# Designing an antibody against a bacterial DUF4440 domain-containing protein

The target is a DUF4440 domain-containing protein from bacteria: MPKGRIRRWYTALALALAGCAGAPTPDAPFEETLAAHIQAIQNRDLAALEATITADDELVLIFPGGQRTTTREEYLAFHREWFASDTWTMSFERVGVIEGRDFAVAMVRTLYEDVQDGVPVQSRSWLTLTFRNENGRWALFHDQNTRIP

The starting antibody Fv, with each chain numbered sequentially: VH: EVQLQESGPSLVKPSQTLSLTCSVTGDSVTSDFWSWIRKFPGNKLEYMGYIDFYGSTLYHPSLKSRISITRDTSKNQYYLQLNSVTTEDTATYYCASYMGDVWGAGTTVTVSS VL: DIVLTQSPATLSVTPGDSVSLSCRASQSVERYLHWYQQKSHESPRLLIKYASTLESGIPSRFSGSGSGTDFTLSINSVETEDFGMYFCQQFYSAPRTFGGGTKLEIK

The two are predicted to dock like this:
């Protein structure tokens, strides 16, 4: 019994089934919202980023070191400040998508690149992005980063 | 528990470079964002900038031409370098976590002939 | 840069008094404002996050309110350990800036 794989899929499916009452079909395919979210980060476009996140107060962001923020306000405050730096770039490779009616999960491999005092800096991470259908709009509510050594 | 400790000279001559070290214990210097903040005589605080977990920095615009924040993962330390100091750089310098919940004790630096 | 103006500059009170400290921003910072306390010979201590959220370990006599441009730190029944400097800090727009501080001192 592949409990780890079944547990992860079952959790996503259970949430989708529990939330399916009254939710309309999303206005745009999940792939379009995911692409918009990623492009907003690459382009340092906070308004575009905000259009892809939950309207609710709760939004979880987990940094690679285990520190986390738990509100939409914290999420936006971090990205507003991070986007003020103009020396880094971030590349994204989509690894997988699990899409249900009311929830979607994207797993993305990131490559972060910068130059600090003439020295190249690189970092790789797994990025798990969890979206839900908020009255016809795909909206991020959970963002987790895990550093790849 | 995360602890931060500043070290460096207490006296620097004008036009020289101020170099300070923050030693991090209880966490990895690569696991969080780390800040430098200074308090001038007269109790004015200035947020100087930070280094993030990628090693990238954000600096106060007024300091951008002469500030550098770096880190050394093998020593679990991060650093402030401020070039071409004047007497107006006389302050108490603090290292702090990004969220502002952990601060070092501070180190007072006087810039004087 | 967003300017934070704190008032009054000095507030003299007797232990047991209740007080309010003002912080006004030159433009809206929404709720992206922290309050810090700094006692003599100590480093700053985070009191209030995001205008109104009490930091873990901070006594409940401290509270924060406001949004946009007008913020208040309240201390209900000041204790002798509360005397010192109080600073607001905005982190809405880089660079982060601090207010000029309010000195809370014994009358």
């Amino acid at each position: 019994m592949p409990k780890g794989r079944i547990r992860r899929w079952y959790t996503a499916l259970a949430l989708a089934l529990a939330g399916c009452a009254g939710a309309p079909t999303p206005d745009a395919p999940f792939e379009e919202t995911l692409a918009a979210h990623i492009q907003a980060i690459q382009n340092r476009d906070l308004a575009a980023l905000e259009a892809t996140i939950t309207a609710d107060d709760e939004l979880v962001l987990i940094f690679p070191g285990g520190q986390r923020t738990t509100t939409r306000e914290e999420y936006l405050a971090f990205h507003r400040e991070w986007f003020a730096s103009d020396t880094w770039t971030m590349s994204f490779e989509r690894v997988g998508v699990i899409e249900g009616r009311d929830f979607a999960v994207a797993m993305v491999r990131t490559l972060y690149e910068d130059v600090q005092d003439g020295v190249p800096v690189q970092s790789r991470s797994w990025l798990t992005l969890t979206f839900r259908n908020e009255n016809g709009r795909w909206a991020l509510f959970h963002d987790q980063n895990t550093r790849i050594p | 528990e995360v602890q931060l400790q500043e070290s460096g000279p207490s006296l620097v001559k004008p036009s020289q470079t101020l170099s300070l070290t923050c030693s991090v214990t209880g966490d990895s210097v690569t696991s969080d964002f780390w800040s430098w903040i200074r308090k001038f005589p007269g109790n004015k605080l200035e947020y100087m900038g930070y280094i993030d977990f990628y090693g990238s920095t954000l600096y106060h615009p007024s300091l951008k031409s002469r500030i550098s924040i770096t880190r050394d993962t093998s020593k679990n330390q991060y650093y402030l370098q401020l070039n071409s100091v004047t007497t107006e750089d006389t302050a108490t310098y603090y290292c702090a976590s990004y969220m502002g919940d952990v601060w070092g004790a501070g180190t007072t630096v006087t810039v004087s002939s | 840069d967003i300017v934070l103006t704190q008032s009054p500059a000095t507030l003299s009170v007797t232990p047991g008094d209740s007080v309010s400290l003002s912080c006004r921003a030159s433009q809206s910072v929404e709720r992206y404002l922290h309050w810090y306390q700094q006692k003599s010979h100590e480093s700053p201590r985070l009191l209030i996050k995001y205008a109104s959220t009490l930091e873990s370990g901070i006594p409940s006599r401290f509270s924060g309110s406001g949004s946009g441009t007008d913020f208040t730190l309240s201390i209900n029944s000041v204790e002798t350990e509360d005397f010192g400097m109080y600073f607001c800090q905005q982190f809405y727009s880089a660079p982060r800036t601090f207010g000029g501080g309010t000195k809370l001192e014994i009358k």

Every structure and every verdict on binding here comes from computation, and none has been measured.

## Heavy CDR3 and CDR2

The first variant puts tryptophan in place of heavy Met99, and it is predicted to bind the target far more strongly than the starting design. The methionine, in CDR3, only grazes the target's Glu74. Tryptophan packs against Thr69 on a target strand and against Glu74 and Ala77 on a helix, so its broad ring probably covers surface that the slender methionine leaves open. This variant becomes the incumbent, the design to which the next substitution is added.

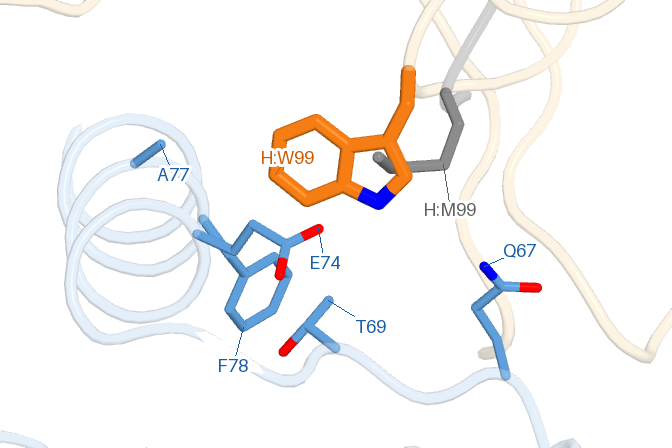
Tryptophan (orange) in place of heavy Met99 (gray), with the target's Gln67, Thr69, Glu74, Ala77 and Phe78 in blue. Each close-up shows one of several predicted models, with close polar atoms joined by dashes; the text follows the consensus of the predictions, so the two can differ.

Serine in place of heavy Tyr50 is a predicted step back from the incumbent. This CDR2 tyrosine packs against the target's Glu81, while serine makes no lasting contact, presumably because it is too short. Heavy Gly55 gains a backbone hydrogen bond to the target's Gln116 and heavy Leu58 packs on Ala84, but these do not make up the difference. Tyr50 stays.

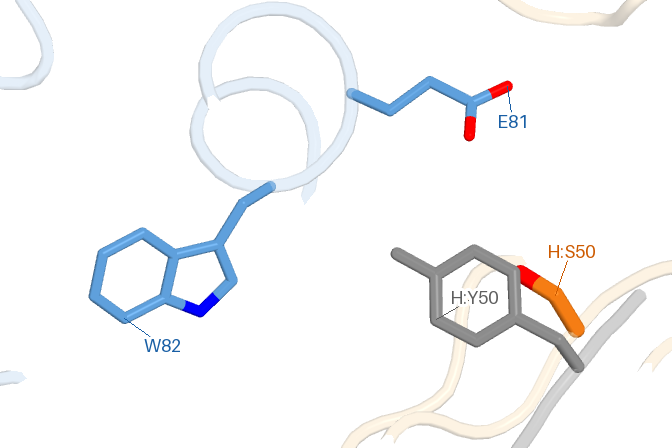
Serine in place of heavy Tyr50, with the target's Glu81 and Trp82.

With leucine in place of heavy Thr57, modelled recognition of the target is poorer. The incumbent's threonine only brushes the target's Gln116, whereas leucine packs against it. The backbones of heavy Tyr54 and Gly55 also gain hydrogen bonds to Gln116, and Tyr54 packs on the target's Met90. These gains do not explain the decline, though a small polar side chain may simply suit a glutamine neighbor better. Threonine is kept.

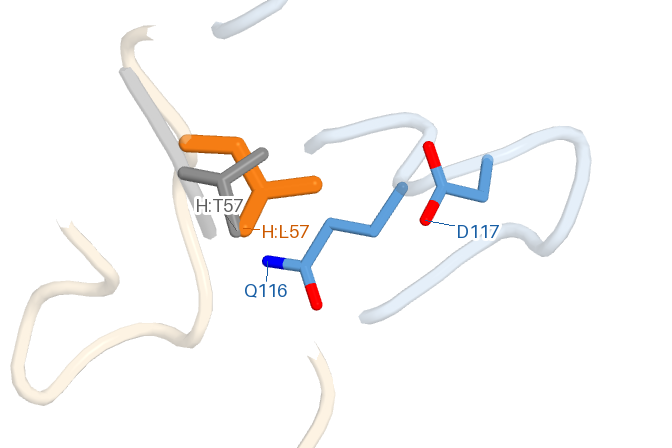
Leucine in place of heavy Thr57, with the target's Gln116 and Asp117.

## Around the target's helical face

Carrying proline in place of light Arg96, the complex is predicted to be far less stable than the incumbent's. The arginine, in light CDR3, forms a salt bridge with the target's Glu81. With proline, no reliable binding arrangement emerges, so there are no new contacts to read. Proline both removes the charge and constrains the backbone, and either could contribute. Arg96 remains.

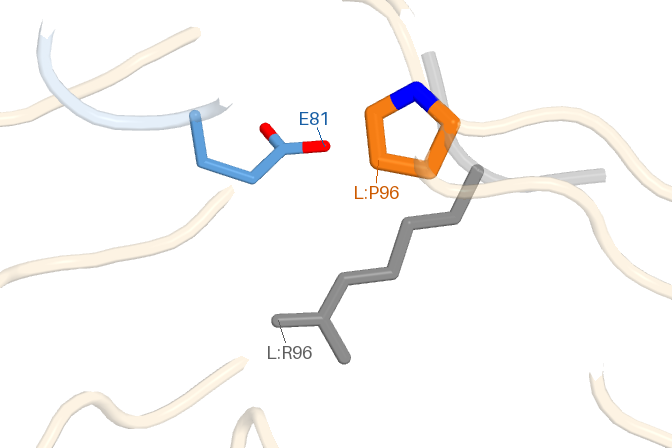
Proline in place of light Arg96, with the target's Glu81.

The variant with phenylalanine in place of heavy Leu58 falls far short of the incumbent in predicted binding. Leucine packs against the target's Glu81 and Ser85. Phenylalanine keeps Ser85 but trades Glu81 for Trp82, and heavy Trp99 loses its packing on the target's Glu74. The larger, rigid ring may shift how the antibody sits on the helix. The substitution is dropped.

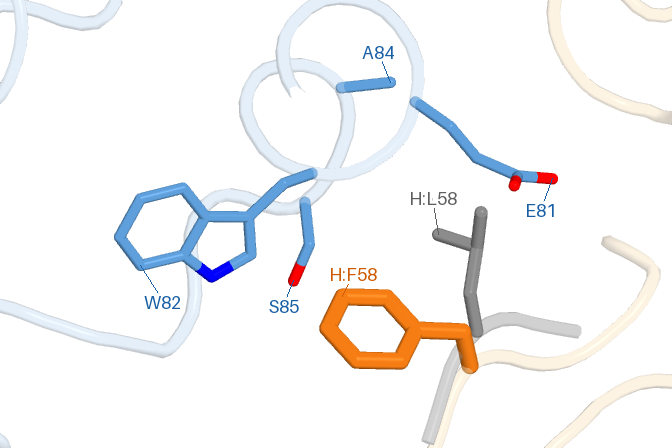
Phenylalanine in place of heavy Leu58, with the target's Glu81, Trp82, Ala84 and Ser85.

Lysine in place of light Tyr32 gives a variant expected to bind much more weakly. This CDR1 tyrosine lies against the target's Glu73 and Ala77, and the lysine variant has no dependable modelled position on the target. A positive charge near a glutamate can look attractive, but a flexible lysine is probably a poor replacement for a flat ring resting on a helix. Tyr32 stays.

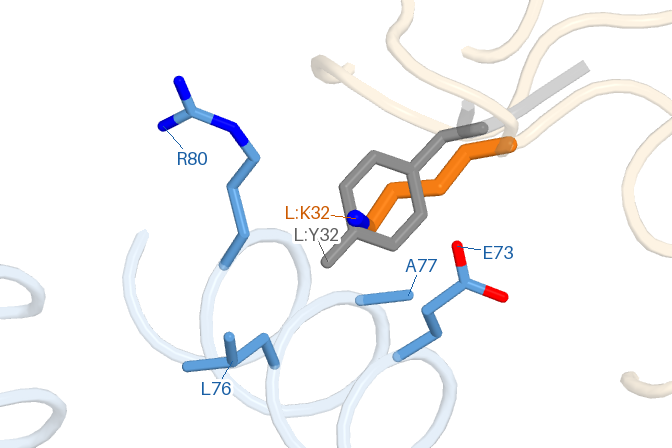
Lysine in place of light Tyr32, with the target's Glu73, Leu76, Ala77 and Arg80.

Methionine in place of light Phe91 is a predicted improvement on the incumbent. Phenylalanine packs on the target's Ala77 from CDR3, while methionine makes only glancing contact with Ala77 and Glu81. Lighter contact does not in itself account for the gain. One possibility is that a flexible side chain lets its neighbors settle more comfortably against the helix. The new incumbent carries light Met91 along with heavy Trp99.

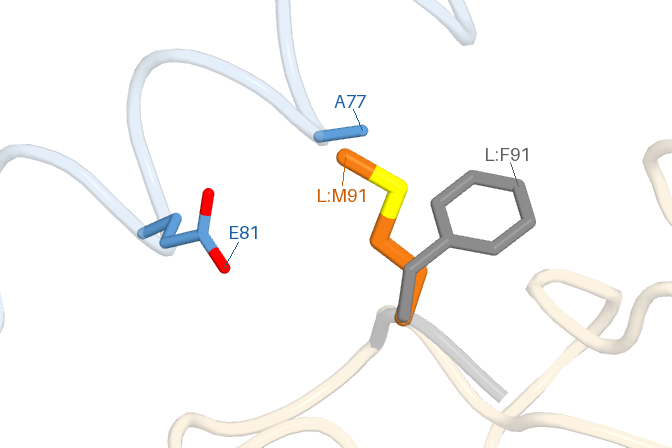
Methionine in place of light Phe91, with the target's Ala77 and Glu81.

With methionine in place of heavy Phe33, predicted recognition of the target is better. Both side chains pack from CDR1 against the target's Phe63 and Phe78, so the visible change lies nearby: heavy Tyr98 now also packs on Phe78, while heavy Trp99 gives up the target's Ala77. Methionine is hydrophobic but pliable, and it may fit this aromatic patch while leaving room for the tyrosine. Heavy Met33 joins the incumbent.

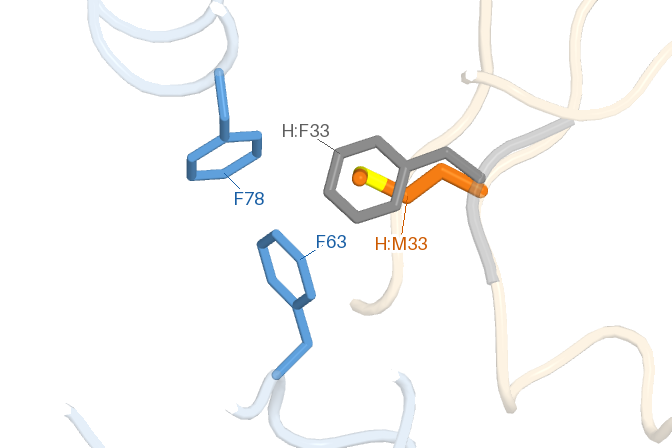
Methionine in place of heavy Phe33, with the target's Phe63 and Phe78.

## Beside the target's Arg80 and Glu81

Carrying glutamate in place of light Tyr92, the modelled complex appears less stable than the incumbent's. This CDR3 tyrosine packs on the target's Arg80 and hydrogen-bonds to it through the backbone. Glutamate keeps both interactions and adds a salt bridge, and light Glu30 forms one with Arg80 too. The contacts alone would suggest a gain. Perhaps the ion pairs repay too little for stripping water from the charges and losing a ring against the arginine. Tyrosine is retained.

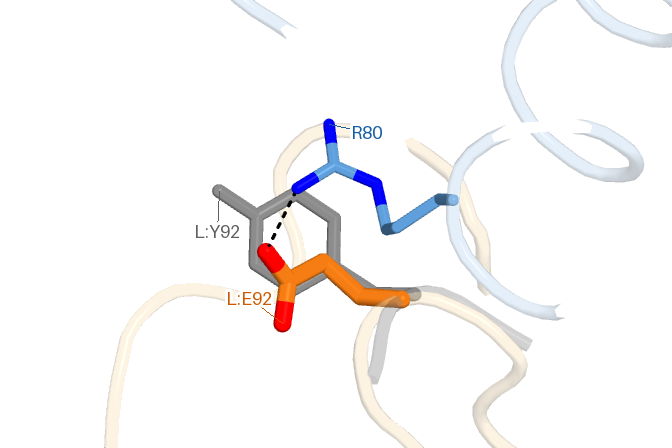
Glutamate in place of light Tyr92, with the target's Arg80.

The variant with lysine in place of light Arg96 underperforms the incumbent in predicted binding. The salt bridge with the target's Glu81 survives, and heavy Ser31, Tyr54 and Trp99 gain packing on the target's Gly65, Met90 and Phe63, respectively. Positive charge alone therefore seems insufficient. Arginine's broad guanidinium group may engage the carboxylate better than lysine's single amine, and it would also be missed in the proline variant. Arg96 stays.

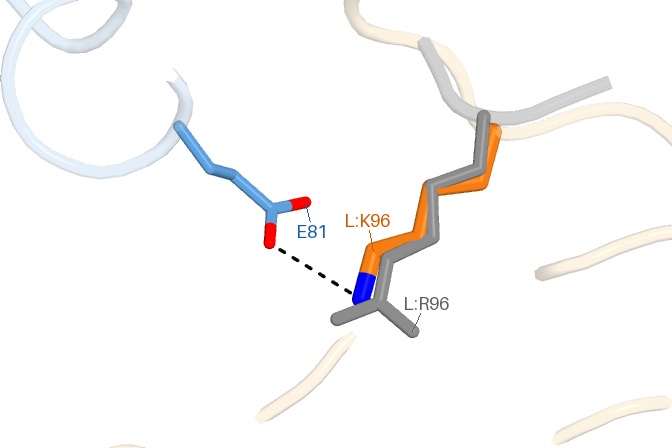
Lysine in place of light Arg96, with the target's Glu81.

Valine in place of heavy Leu58 yields a variant predicted to bind more weakly. Leucine packs on the target's Glu81 and Ser85, but the shorter valine loses the former and scarcely reaches the latter. Together with the phenylalanine result, this suggests a site that is particular about size and shape, where being hydrophobic is not enough. Leucine is kept.

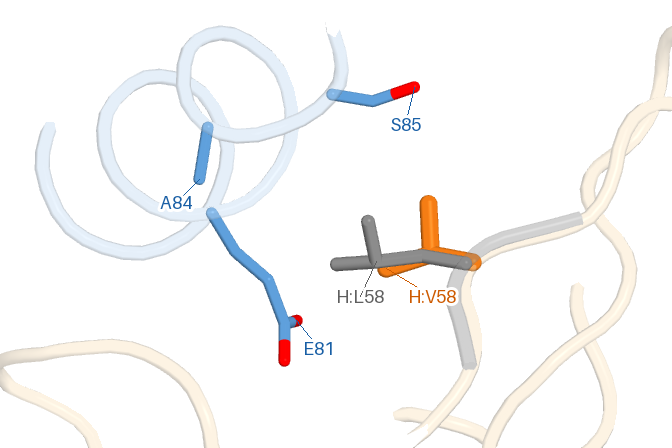
Valine in place of heavy Leu58, with the target's Glu81, Ala84 and Ser85.

Histidine in place of light Tyr92 brings no appreciable change in predicted binding. Like tyrosine, it packs on the target's Arg80 and keeps the backbone hydrogen bond, so a smaller ring seems adequate. The salt bridge from light Glu30 to Arg80 appears again, without a net benefit. The incumbent keeps its tyrosine.

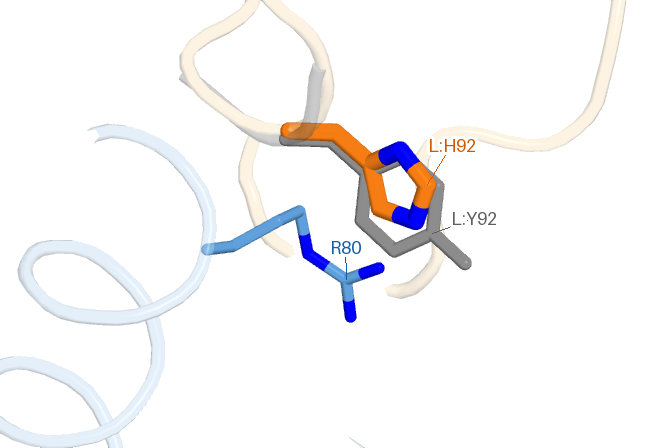
Histidine in place of light Tyr92, with the target's Arg80.

With proline in place of heavy Tyr98, computed recognition of the target is far poorer. The CDR3 tyrosine packs on the target's Phe78 and Glu81 and hydrogen-bonds to Glu81, while proline has no persistent contact.

The effects spread along the heavy chain. Met33, Tyr54 and Leu58 lose their packing on the target's Phe63, Pro64 and Ser85, respectively. New contacts from heavy Ser31 to Gly65 and heavy Tyr54 to Trp82, plus a hydrogen bond from heavy Tyr50 to Glu81, do not compensate. Both the missing ring and a constrained backbone could be responsible. Tyr98 remains.

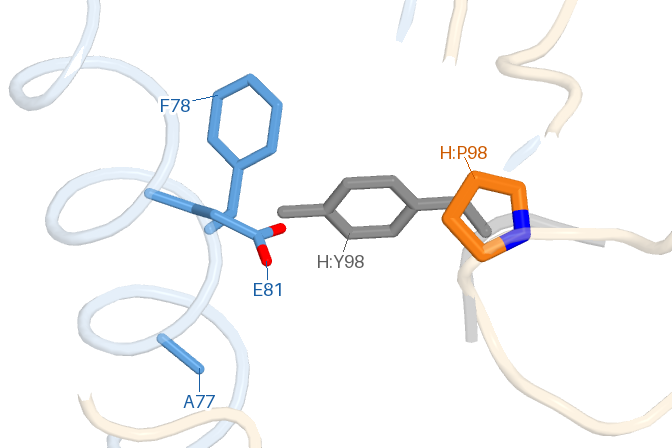
Proline in place of heavy Tyr98, with the target's Ala77, Phe78 and Glu81.

## Heavy CDR1 and the CDR3 loops

Carrying histidine in place of heavy Ser31, the complex is predicted to be about as stable as the incumbent's. Serine just skims the target's Gly65 and Gln67 from CDR1, and histidine packs on Gly65. Resting against a loop glycine probably buries too little surface to matter. The incumbent is unchanged.

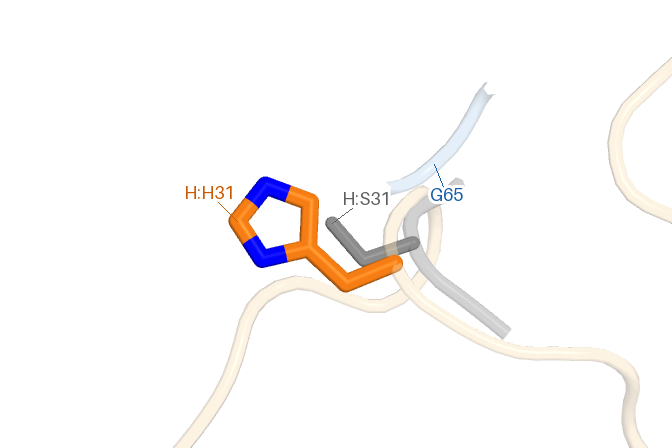
Histidine in place of heavy Ser31, with the target's Gly65.

The variant with serine in place of heavy Asp32 roughly matches the incumbent in predicted binding. Aspartate packs on the target's Gln67, which serine barely reaches, while heavy Ser31 and Trp99 pick up packing on the target's Gly65 and Phe63. Either the aspartate contributes little or these gains offset its loss. Asp32 is retained.

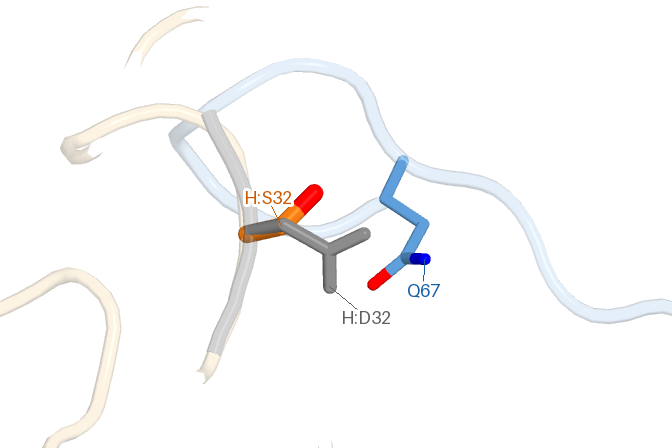
Serine in place of heavy Asp32, with the target's Gln67.

Phenylalanine in place of light Tyr92 gives a variant expected to bind much as the incumbent does. The packing and the backbone hydrogen bond to the target's Arg80 both persist, so the tyrosine hydroxyl looks dispensable. Tyrosine, histidine and phenylalanine all fare alike here while glutamate does worse, which points to the flat ring as the useful feature. Tyrosine stays.

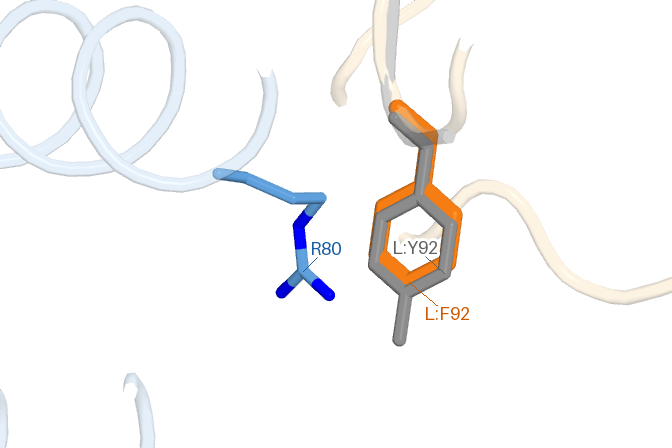
Phenylalanine in place of light Tyr92, with the target's Arg80.

Asparagine in place of heavy Trp99 is a predicted regression from the incumbent. Tryptophan now packs on the target's Thr69, Glu74 and Phe78, whereas asparagine holds no consistent contact. Light Tyr50 gains packing on the target's Ala77, but not enough to compensate. As with the original methionine, a smaller side chain seems unable to span the strand and the helix. Trp99 is kept.

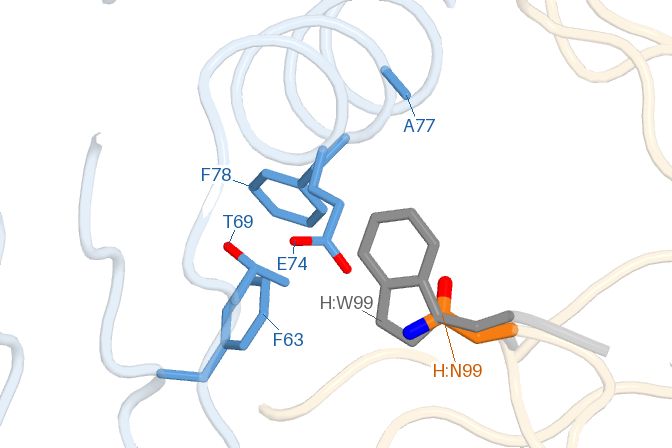
Asparagine in place of heavy Trp99, with the target's Phe63, Thr69, Glu74, Ala77 and Phe78.

## The whole interface

The best design carries tryptophan in place of heavy Met99, methionine in place of heavy Phe33 and methionine in place of light Phe91. It is predicted to bind far better than the starting antibody, and its interface is modelled with confidence.

Its sequence is: VH: EVQLQESGPSLVKPSQTLSLTCSVTGDSVTSDMWSWIRKFPGNKLEYMGYIDFYGSTLYHPSLKSRISITRDTSKNQYYLQLNSVTTEDTATYYCASYWGDVWGAGTTVTVSS VL: DIVLTQSPATLSVTPGDSVSLSCRASQSVERYLHWYQQKSHESPRLLIKYASTLESGIPSRFSGSGSGTDFTLSINSVETEDFGMYFCQQMYSAPRTFGGGTKLEIK

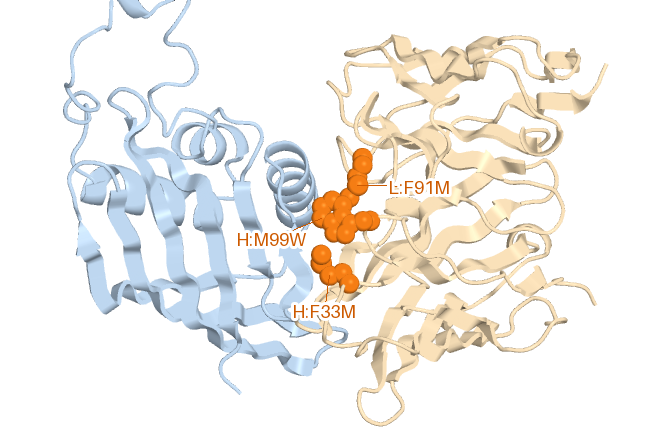
The whole final complex, with the target in pale blue, the antibody in pale orange and the side chains that differ from the start as orange spheres.

The predictions favor a binder that covers the target's helical face from Glu73 to Glu81 with well-fitted rings. That means tryptophan at heavy 99 reaching across Thr69, Glu74 and Phe78, tyrosine at heavy 98 against Phe78 and Glu81, and tyrosine at light 32 over Glu73 and Ala77. The target's Glu81 looks like the hub: it also takes a salt bridge from light Arg96 and packing from heavy Tyr50 and Leu58, and every substitution tried at those positions lowers predicted binding.

Bulk is not favored everywhere. Methionine is preferred to phenylalanine at light 91 and at heavy 33, where it meets the target's Phe63 and Phe78. Heavy 57 does better with threonine than leucine beside the target's Gln116. Light 92 accepts any of the rings tried against the target's Arg80, and heavy 31 and 32 tolerate the changes tested.

Other contacts persist but were never varied. Heavy Phe53 packs around the target's Pro64, heavy Tyr54 meets Tyr112, and heavy Ser56 hydrogen-bonds to Tyr112 and Asp114. Light Arg31 pairs with the target's Glu73, and light Tyr50 packs on Glu73 and Glu74.

The predictions argue against proline at heavy 98 or light 96, lysine at light 96, resizing heavy Leu58, and shrinking the rings at heavy 50 or 99. They also discourage trading the rings at light 32 and 92 for charged side chains, even with an opposite charge close by on the target.